The surface covered by this binder lay on an ArpU family transcriptional regulator from Ligilactobacillus salivarius, or on what may be a single domain of that protein. It consisted mainly of a short loop and the helices on either side, where exposed methionine and isoleucine side chains sat among polar and charged neighbors. The binder was a 69-residue minibinder. All structures and outcomes here were computed rather than measured, so every effect on binding is a prediction.

Target sequence: MNELSELLGDEKEIDIKKTIENVKYFFKVKYDKLLMLASEDQLQGIRYDKLKVTSSPINNIESTQLKRIKAQGYLNNINQCINSLDPLKAKVLRYRLIDNKMMIEVESIIGYSHKSTYRIFNNACYEFAQRLKLLADIDLVVYK

Starting binder sequence: GPVNPDDVRAFLNYVSKSELSLEDKRRFIERMARAENSEESYEVAKELERAGQLAAAYAAGLLPPSALQ

Computed backbone of the complex, before any changes:
Amino acid sequence: MNELSELLGDEKEIDIKKTIENVKYFFKVKYDKLLMLASEDQLQGIRYDKLKVTSSPINNIESTQLKRIKAQGYLNNINQCINSLDPLKAKVLRYRLIDNKMMIEVESIIGYSHKSTYRIFNNACYEFAQRLKLLADIDLVVYK
Amino acid sequence: GPVNPDDVRAFLNYVSKSELSLEDKRRFIERMARAENSEESYEVAKELERAGQLAAAYAAGLLPPSALQ
């Protein structure tokens, strides 16, 4: 087996459009859940005590801390992947997918046309998916 | 192209955060609902941003009442 081919991976064609859609869905659903899990531990103790469940509080606290730590780790990896992009692409991705800004708002901030801003955003999503696959446990890339 | 659901979601987020009157918010939502393609939805979003920026500036006291004269 050719060592260079193994290093570069398979020559499979990426479905760019579906990969971008996976990135959009990831931020819409999974990212928000990670944010909740990463911060929910600050309130979990209060809510857990009020419910008075039969399970041991010590075991539930440890399980909750493990979920928080894992969520924080994923968020750190996601943030590093975004920061590895070109600064303009990182900004546009955050504005659209984290801050949920309208395209016209983003265009006004970065000073590019509607068409160019859309292109920068799509390229940012595509590159992010590739960085995330390489640097984290999350694979959003779709192959044809 | 077709209306992009992601653009509609961002539009609604802006409306909810804006300083627009309830009547103006309702009118913008109805206009977006009638958009038949991405070009029309973008034009509604542009008008919303302009109106929202003006409403925010007025609410903050940055525009005098006579600024429209």

The target's loop carried N100 and M102, and the following helix began with M103, I104 and E105 before continuing to E107 and S108. In the starting model, the binder met this stretch with its first and third helices. From the first, A10, F11 and Y14 lay against the target's M102, while N13 hydrogen-bonded to the backbone of the target's N100. From the third, L48 also touched M102, and Y42, K46 and E49 gathered around the target's I104. Off to one side, the binder's D6 and D7 formed salt bridges with the target's K24 and R96, respectively.

Each mutant carried one new swap in the binder and was compared with the working design, meaning the best design found up to that point.

The first mutant, L48→Y, had far weaker predicted binding than the starting design. Leucine, on the binder's third helix, had rested against the target's M102, but with tyrosine there the complex could not be modeled reliably. A rigid aromatic ring needs more room than a leucine, and the space beside the methionine probably could not supply it. Leucine stayed.

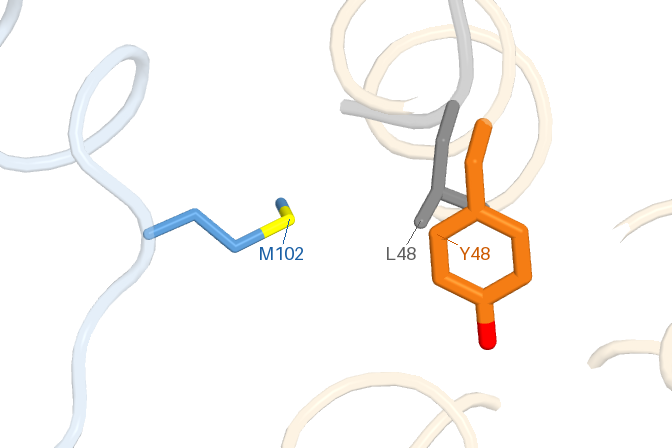
The L48→Y swap beside the target's M102, with the old side chain in gray, the new one in orange and the target in blue. In every panel, a dashed line is a polar contact in that particular model; the description keeps to bonds found in a majority of the models.

With N13→L, on the first helix, computed binding went down. Asparagine had both touched the target's N100 and made a hydrogen bond to its backbone. Leucine is similar in size and kept the contact, but it has no polar group with which to make the bond. Elsewhere, the binder's A10 came away from N100, and its E49 gained a hydrogen bond to the target's S108. That gain evidently did not compensate, which suggested that the exposed backbone of the loop was better served by a polar partner.

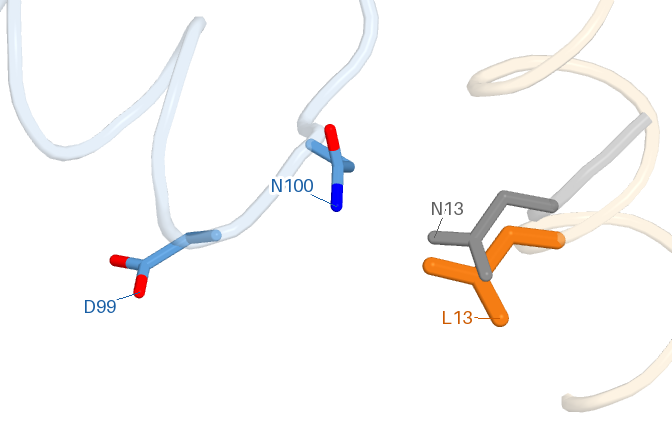
Position 13 of the binder in N13→L, with the target's D99 and N100.

Predicted binding was much weaker for Y14→M. The tyrosine, next along the first helix, had lain across the target's M102 and E105, whereas the methionine mutant gave no dependable placement of the binder. Methionine is hydrophobic, but its thin, flexible chain is a poor copy of a flat ring. The likely lesson was that this spot depended on shape as well as on nonpolar character.

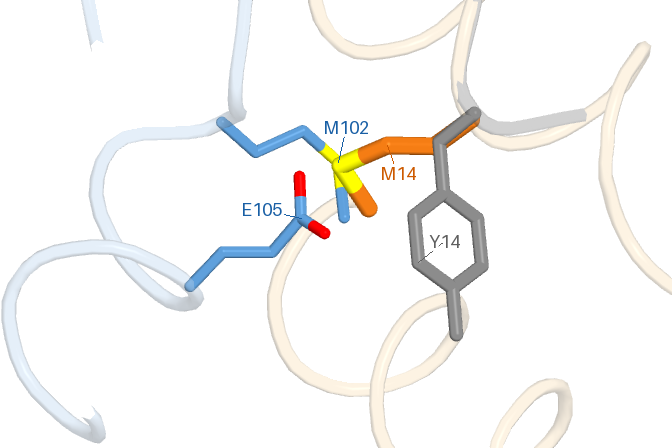
Y14→M near the target's M102 and E105, with the mutant superimposed on the earlier design's pose.

Y14→H, at the same position, also lowered computed binding, though less severely. Histidine preserved the contacts with the target's M102 and E105 and even added a hydrogen bond to E105. Its ring is smaller and more polar than that of tyrosine, however, so it may have covered the methionine less well. An extra hydrogen bond did not guarantee a better design, and tyrosine remained.

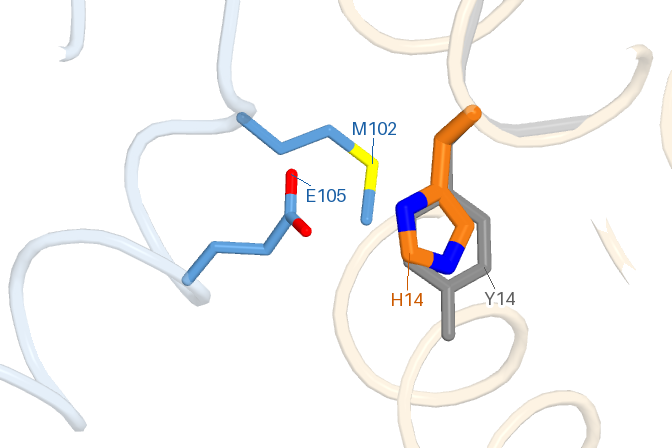
The Y14→H swap with the target's M102 and E105.

The swap A45→L sent computed binding sharply down. This alanine on the third helix had only grazed the target's M102 and I104, and once it became leucine no trustworthy complex emerged. A light contact can look like a gap waiting to be filled. Here it more likely marked a place where the two proteins already approached so closely that a larger side chain would push them apart.

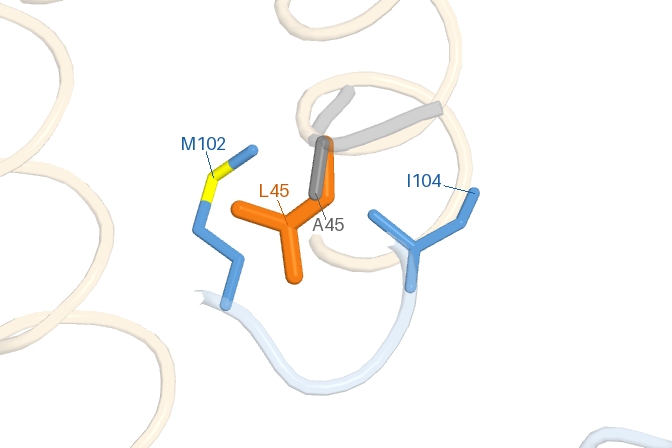
A45→L at the target's M102 and I104.

For E36→K, predicted binding was stronger. Position 36 lay in a binder loop, and neither the glutamate nor the lysine made any lasting contact with the target, so the contacts did not explain the gain. Reversing a charge can alter long-range electrostatics or the binder's own stability, but either reason was conjecture. This mutant became the working design, and K36 was carried forward.

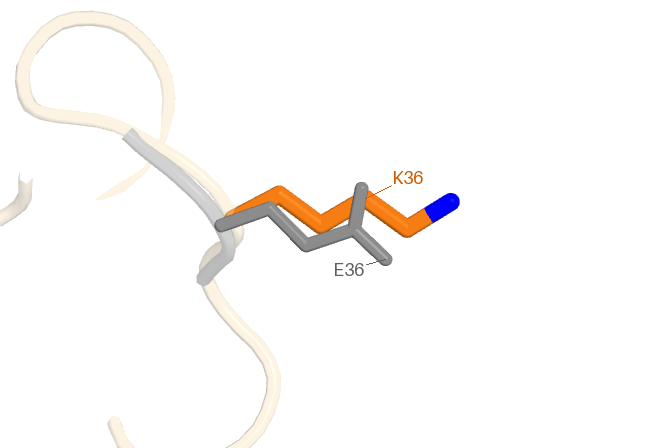
The E36→K swap, with no target residue near enough to be drawn.

Y42→W weakened predicted binding by a wide margin. Tyrosine, on the third helix, had nestled against the target's I104, E107 and H114 and hydrogen-bonded to E107. Tryptophan still touched those residues and reached M103 as well, but the hydrogen bond was gone. The binder's E49 also traded its contact with the target's E105 for one with M102. The lost bond and a slight shift forced by the bulkier ring were both plausible causes, and touching more of the target did not make up for them.

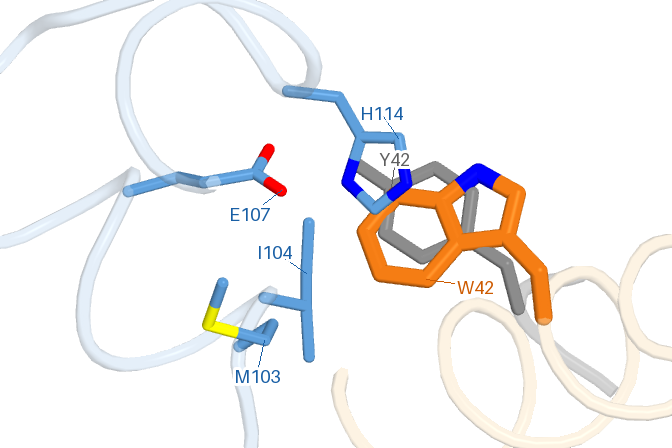
Y42→W among the target's M103, I104, E107 and H114.

Computed binding fell with A45→G. Like alanine, glycine made only marginal contact with the target's M102 and I104, and on the first helix the binder's A10 lost its contact with the target's N100. Glycine removes a methyl group and makes a helix more flexible, either of which could have loosened the fit. Taken with the leucine mutant, this suggested that position 45 suited a side chain that was small but still present. Alanine was retained.

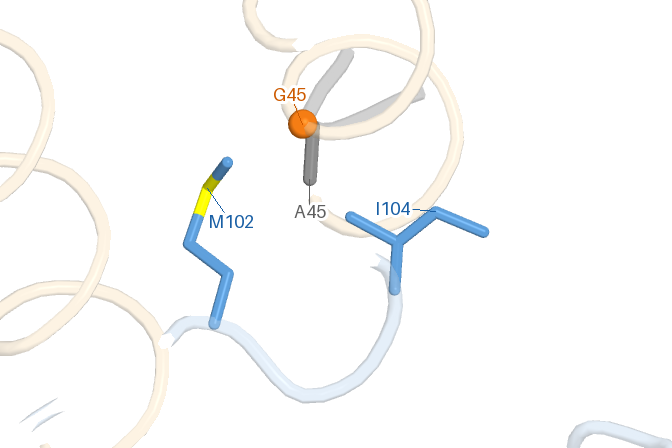
The A45→G swap next to the target's M102 and I104.

S66→E raised computed binding. The position lay in a loop near the binder's C terminus, where neither serine nor glutamate engaged the target in any consistent way. The only difference in contacts was that the binder's A10 no longer lay against the target's N100, which offered no explanation for an improvement. That same contact had also vanished in mutants that fared worse, so it was a poor guide to outcomes. E66 joined K36 in the working design.

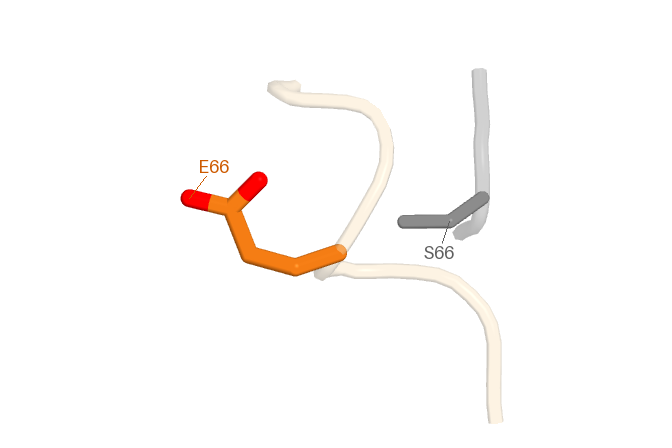
S66→E, with the old binder superimposed on the new pose and no target residue close enough to appear.

Next came D6→N, for which predicted binding was weaker. Aspartate on the first helix had formed a salt bridge with the target's K24, while sitting close to the like charge of the target's E21. The neutral asparagine removed the repulsion and the salt bridge together, and was left just brushing the target's K24 and R96. The binder's R9 and A10 picked up contacts with the target's N100, but these did not rescue the mutant. The attraction to K24 had apparently been worth more than the repulsion from E21 cost.

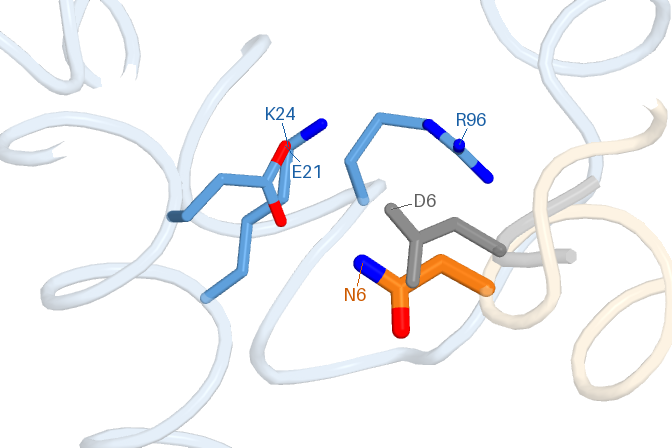
D6→N with the target's E21, K24 and R96.

With E49→F, computed binding went up. Glutamate on the third helix had lain against the target's I104 and E105, which put an acidic side chain beside both a hydrophobic residue and another acid. Phenylalanine kept those contacts and extended to the target's M102 and S108, while the binder's A10 regained its contact with N100. A neutral ring probably suited the site because it could cover the exposed methionine and isoleucine without bringing negative charge toward E105. The working design now carried E36→K/E49→F/S66→E.

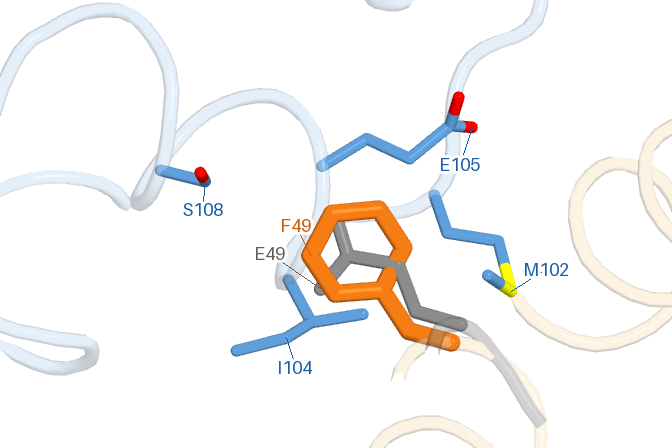
The E49→F swap against the target's M102, I104, E105 and S108.

Y14→D produced a large drop in predicted binding. Aspartate still touched the target's M102, but in place of the tyrosine's contact with E105 it set a negative charge close to that glutamate. The damage also spread: the binder's N13 lost its hydrogen bond to the backbone of the target's N100, and its F49 came away from M102. Loss of the ring and charge repulsion probably acted together to unsettle the surrounding interface.

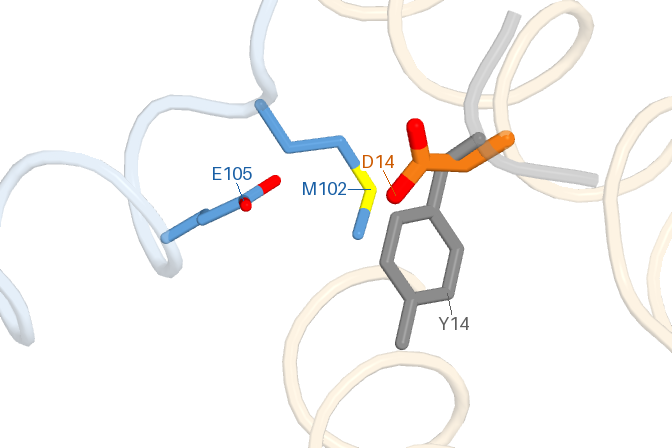
Y14→D alongside the target's M102 and E105.

Predicted binding was essentially unchanged by F49→Y. Tyrosine touched the target's M102, I104, E105 and S108, just as phenylalanine had, and added a hydrogen bond to S108. A hydroxyl group gives up bonds to water when it bonds to a protein, so such an addition can bring little net gain. The ring shared by the two residues seemed to be what mattered, and the working design kept phenylalanine.

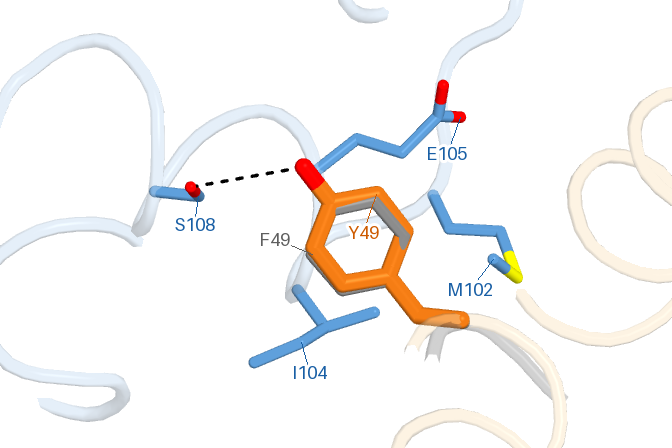
The F49→Y swap with the target's M102, I104, E105 and S108.

Under L48→F, computed binding went down steeply. Leucine's contact with the target's M102 gave way to a model in which the binder's position was uncertain, as had happened with tyrosine. Because phenylalanine has no hydroxyl, the bulk or shape of the ring was the likelier problem in both mutants. Neighboring positions on one helix could thus differ greatly, with 49 accepting either ring and 48 accepting neither.

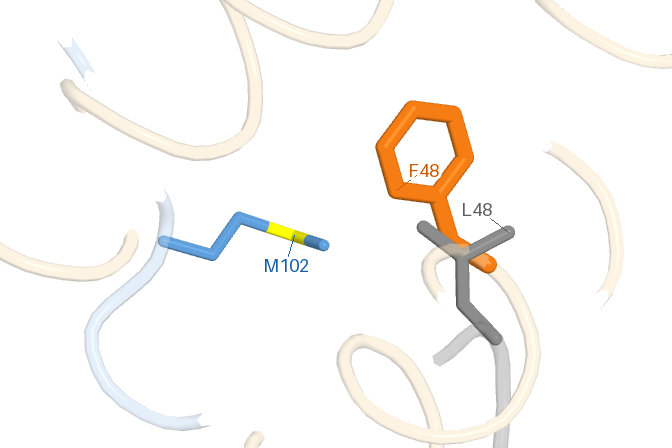
L48→F near the target's M102.

The mutant Y14→W was far weaker in predicted binding. Tryptophan kept the tyrosine's contact with the target's M102 but lost the one with E105, and the binder's N13 again gave up its hydrogen bond to the backbone of N100. A new salt bridge between the binder's D6 and the target's K28 hinted that the first helix had shifted. Since a larger ring, a smaller ring, a flexible chain and an acid had all fared worse, the site appeared closely matched to tyrosine's size and shape.

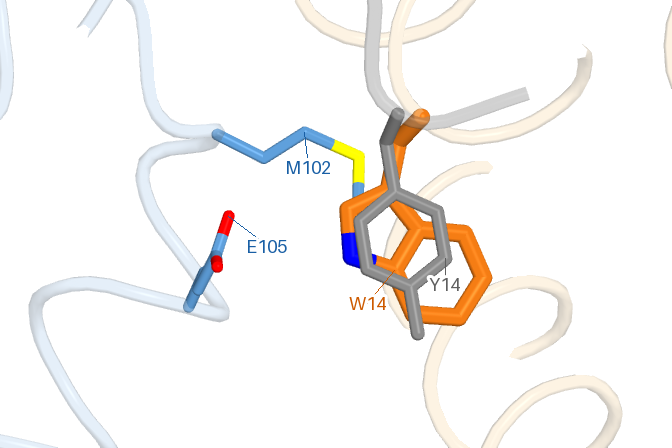
Y14→W with the target's M102 and E105.

A59→K left computed binding about where it had been. This position lay farther along the third helix, and neither alanine nor lysine held a contact with the target. Adding a positive charge away from the interface was therefore no general recipe for repeating the gain seen at position 36. The swap was not carried forward.

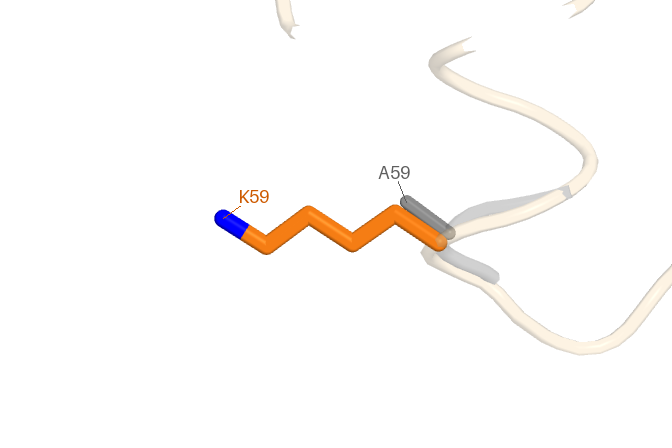
The A59→K swap, which has no target residue within drawing range.

K46→P made predicted binding much weaker. Lysine had leaned on the target's I104, presumably through the nonpolar part of its chain, and the proline mutant yielded no reliable arrangement of the two proteins. Proline lacks the backbone hydrogen that a helix needs for its internal bonding, so it probably distorted the stretch carrying the binder's Y42, A45, L48 and F49. The result may have said more about preserving that helix than about lysine itself.

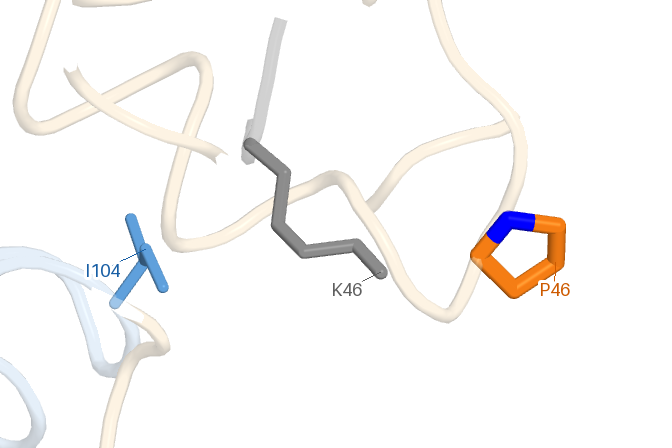
K46→P beside the target's I104, with the mutant overlaid on the earlier design's pose.

The best design overall was E36→K/E49→F/S66→E. Its interface was modeled with confidence, and its predicted binding was far stronger than that of the starting design. Of its swaps, only E49→F touched the target.

Final binder sequence: GPVNPDDVRAFLNYVSKSELSLEDKRRFIERMARAKNSEESYEVAKELFRAGQLAAAYAAGLLPPEALQ

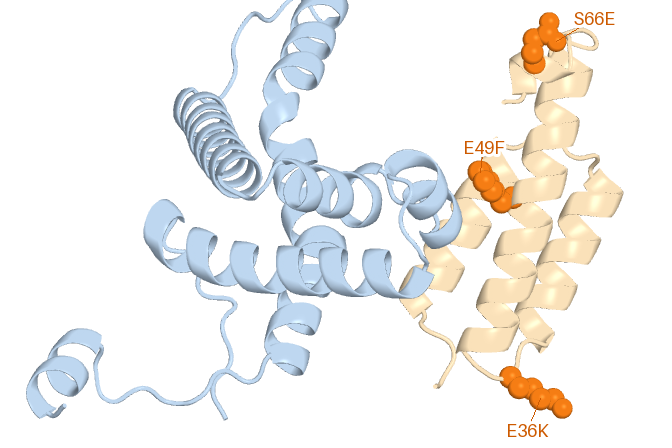
The whole final complex, with the target in pale blue, the binder in pale orange and the side chains that differ from the start as orange spheres.

The predictions favored a binder that enclosed the target's M102 and I104 with closely fitted side chains from two intact helices. Around M102, this meant tyrosine at binder position 14 and leucine at 48, supported by A10 and F11, which were never varied. Around I104, it meant tyrosine at 42, with its hydrogen bond to the target's E107, and a helix-compatible residue such as lysine at 46. Spanning M102 and I104, the models preferred a small alanine at 45 and a phenylalanine or tyrosine ring at 49. At the polar rim, they favored asparagine at 13 for the backbone of the target's N100 and aspartate at 6 for the target's K24, with the untested D7 pairing with the target's R96. Away from the interface, K36 and E66 helped for reasons that remained unclear.

The predictions disfavored extra bulk at binder positions 14, 42, 45 and 48, smaller or more flexible substitutes at 14 and 45, acidic side chains facing the target's E105, and proline within the contacting part of the third helix. They also weighed against giving up the polar bonds at 6, 13 and 42, while new hydrogen bonds were not enough on their own to improve a design.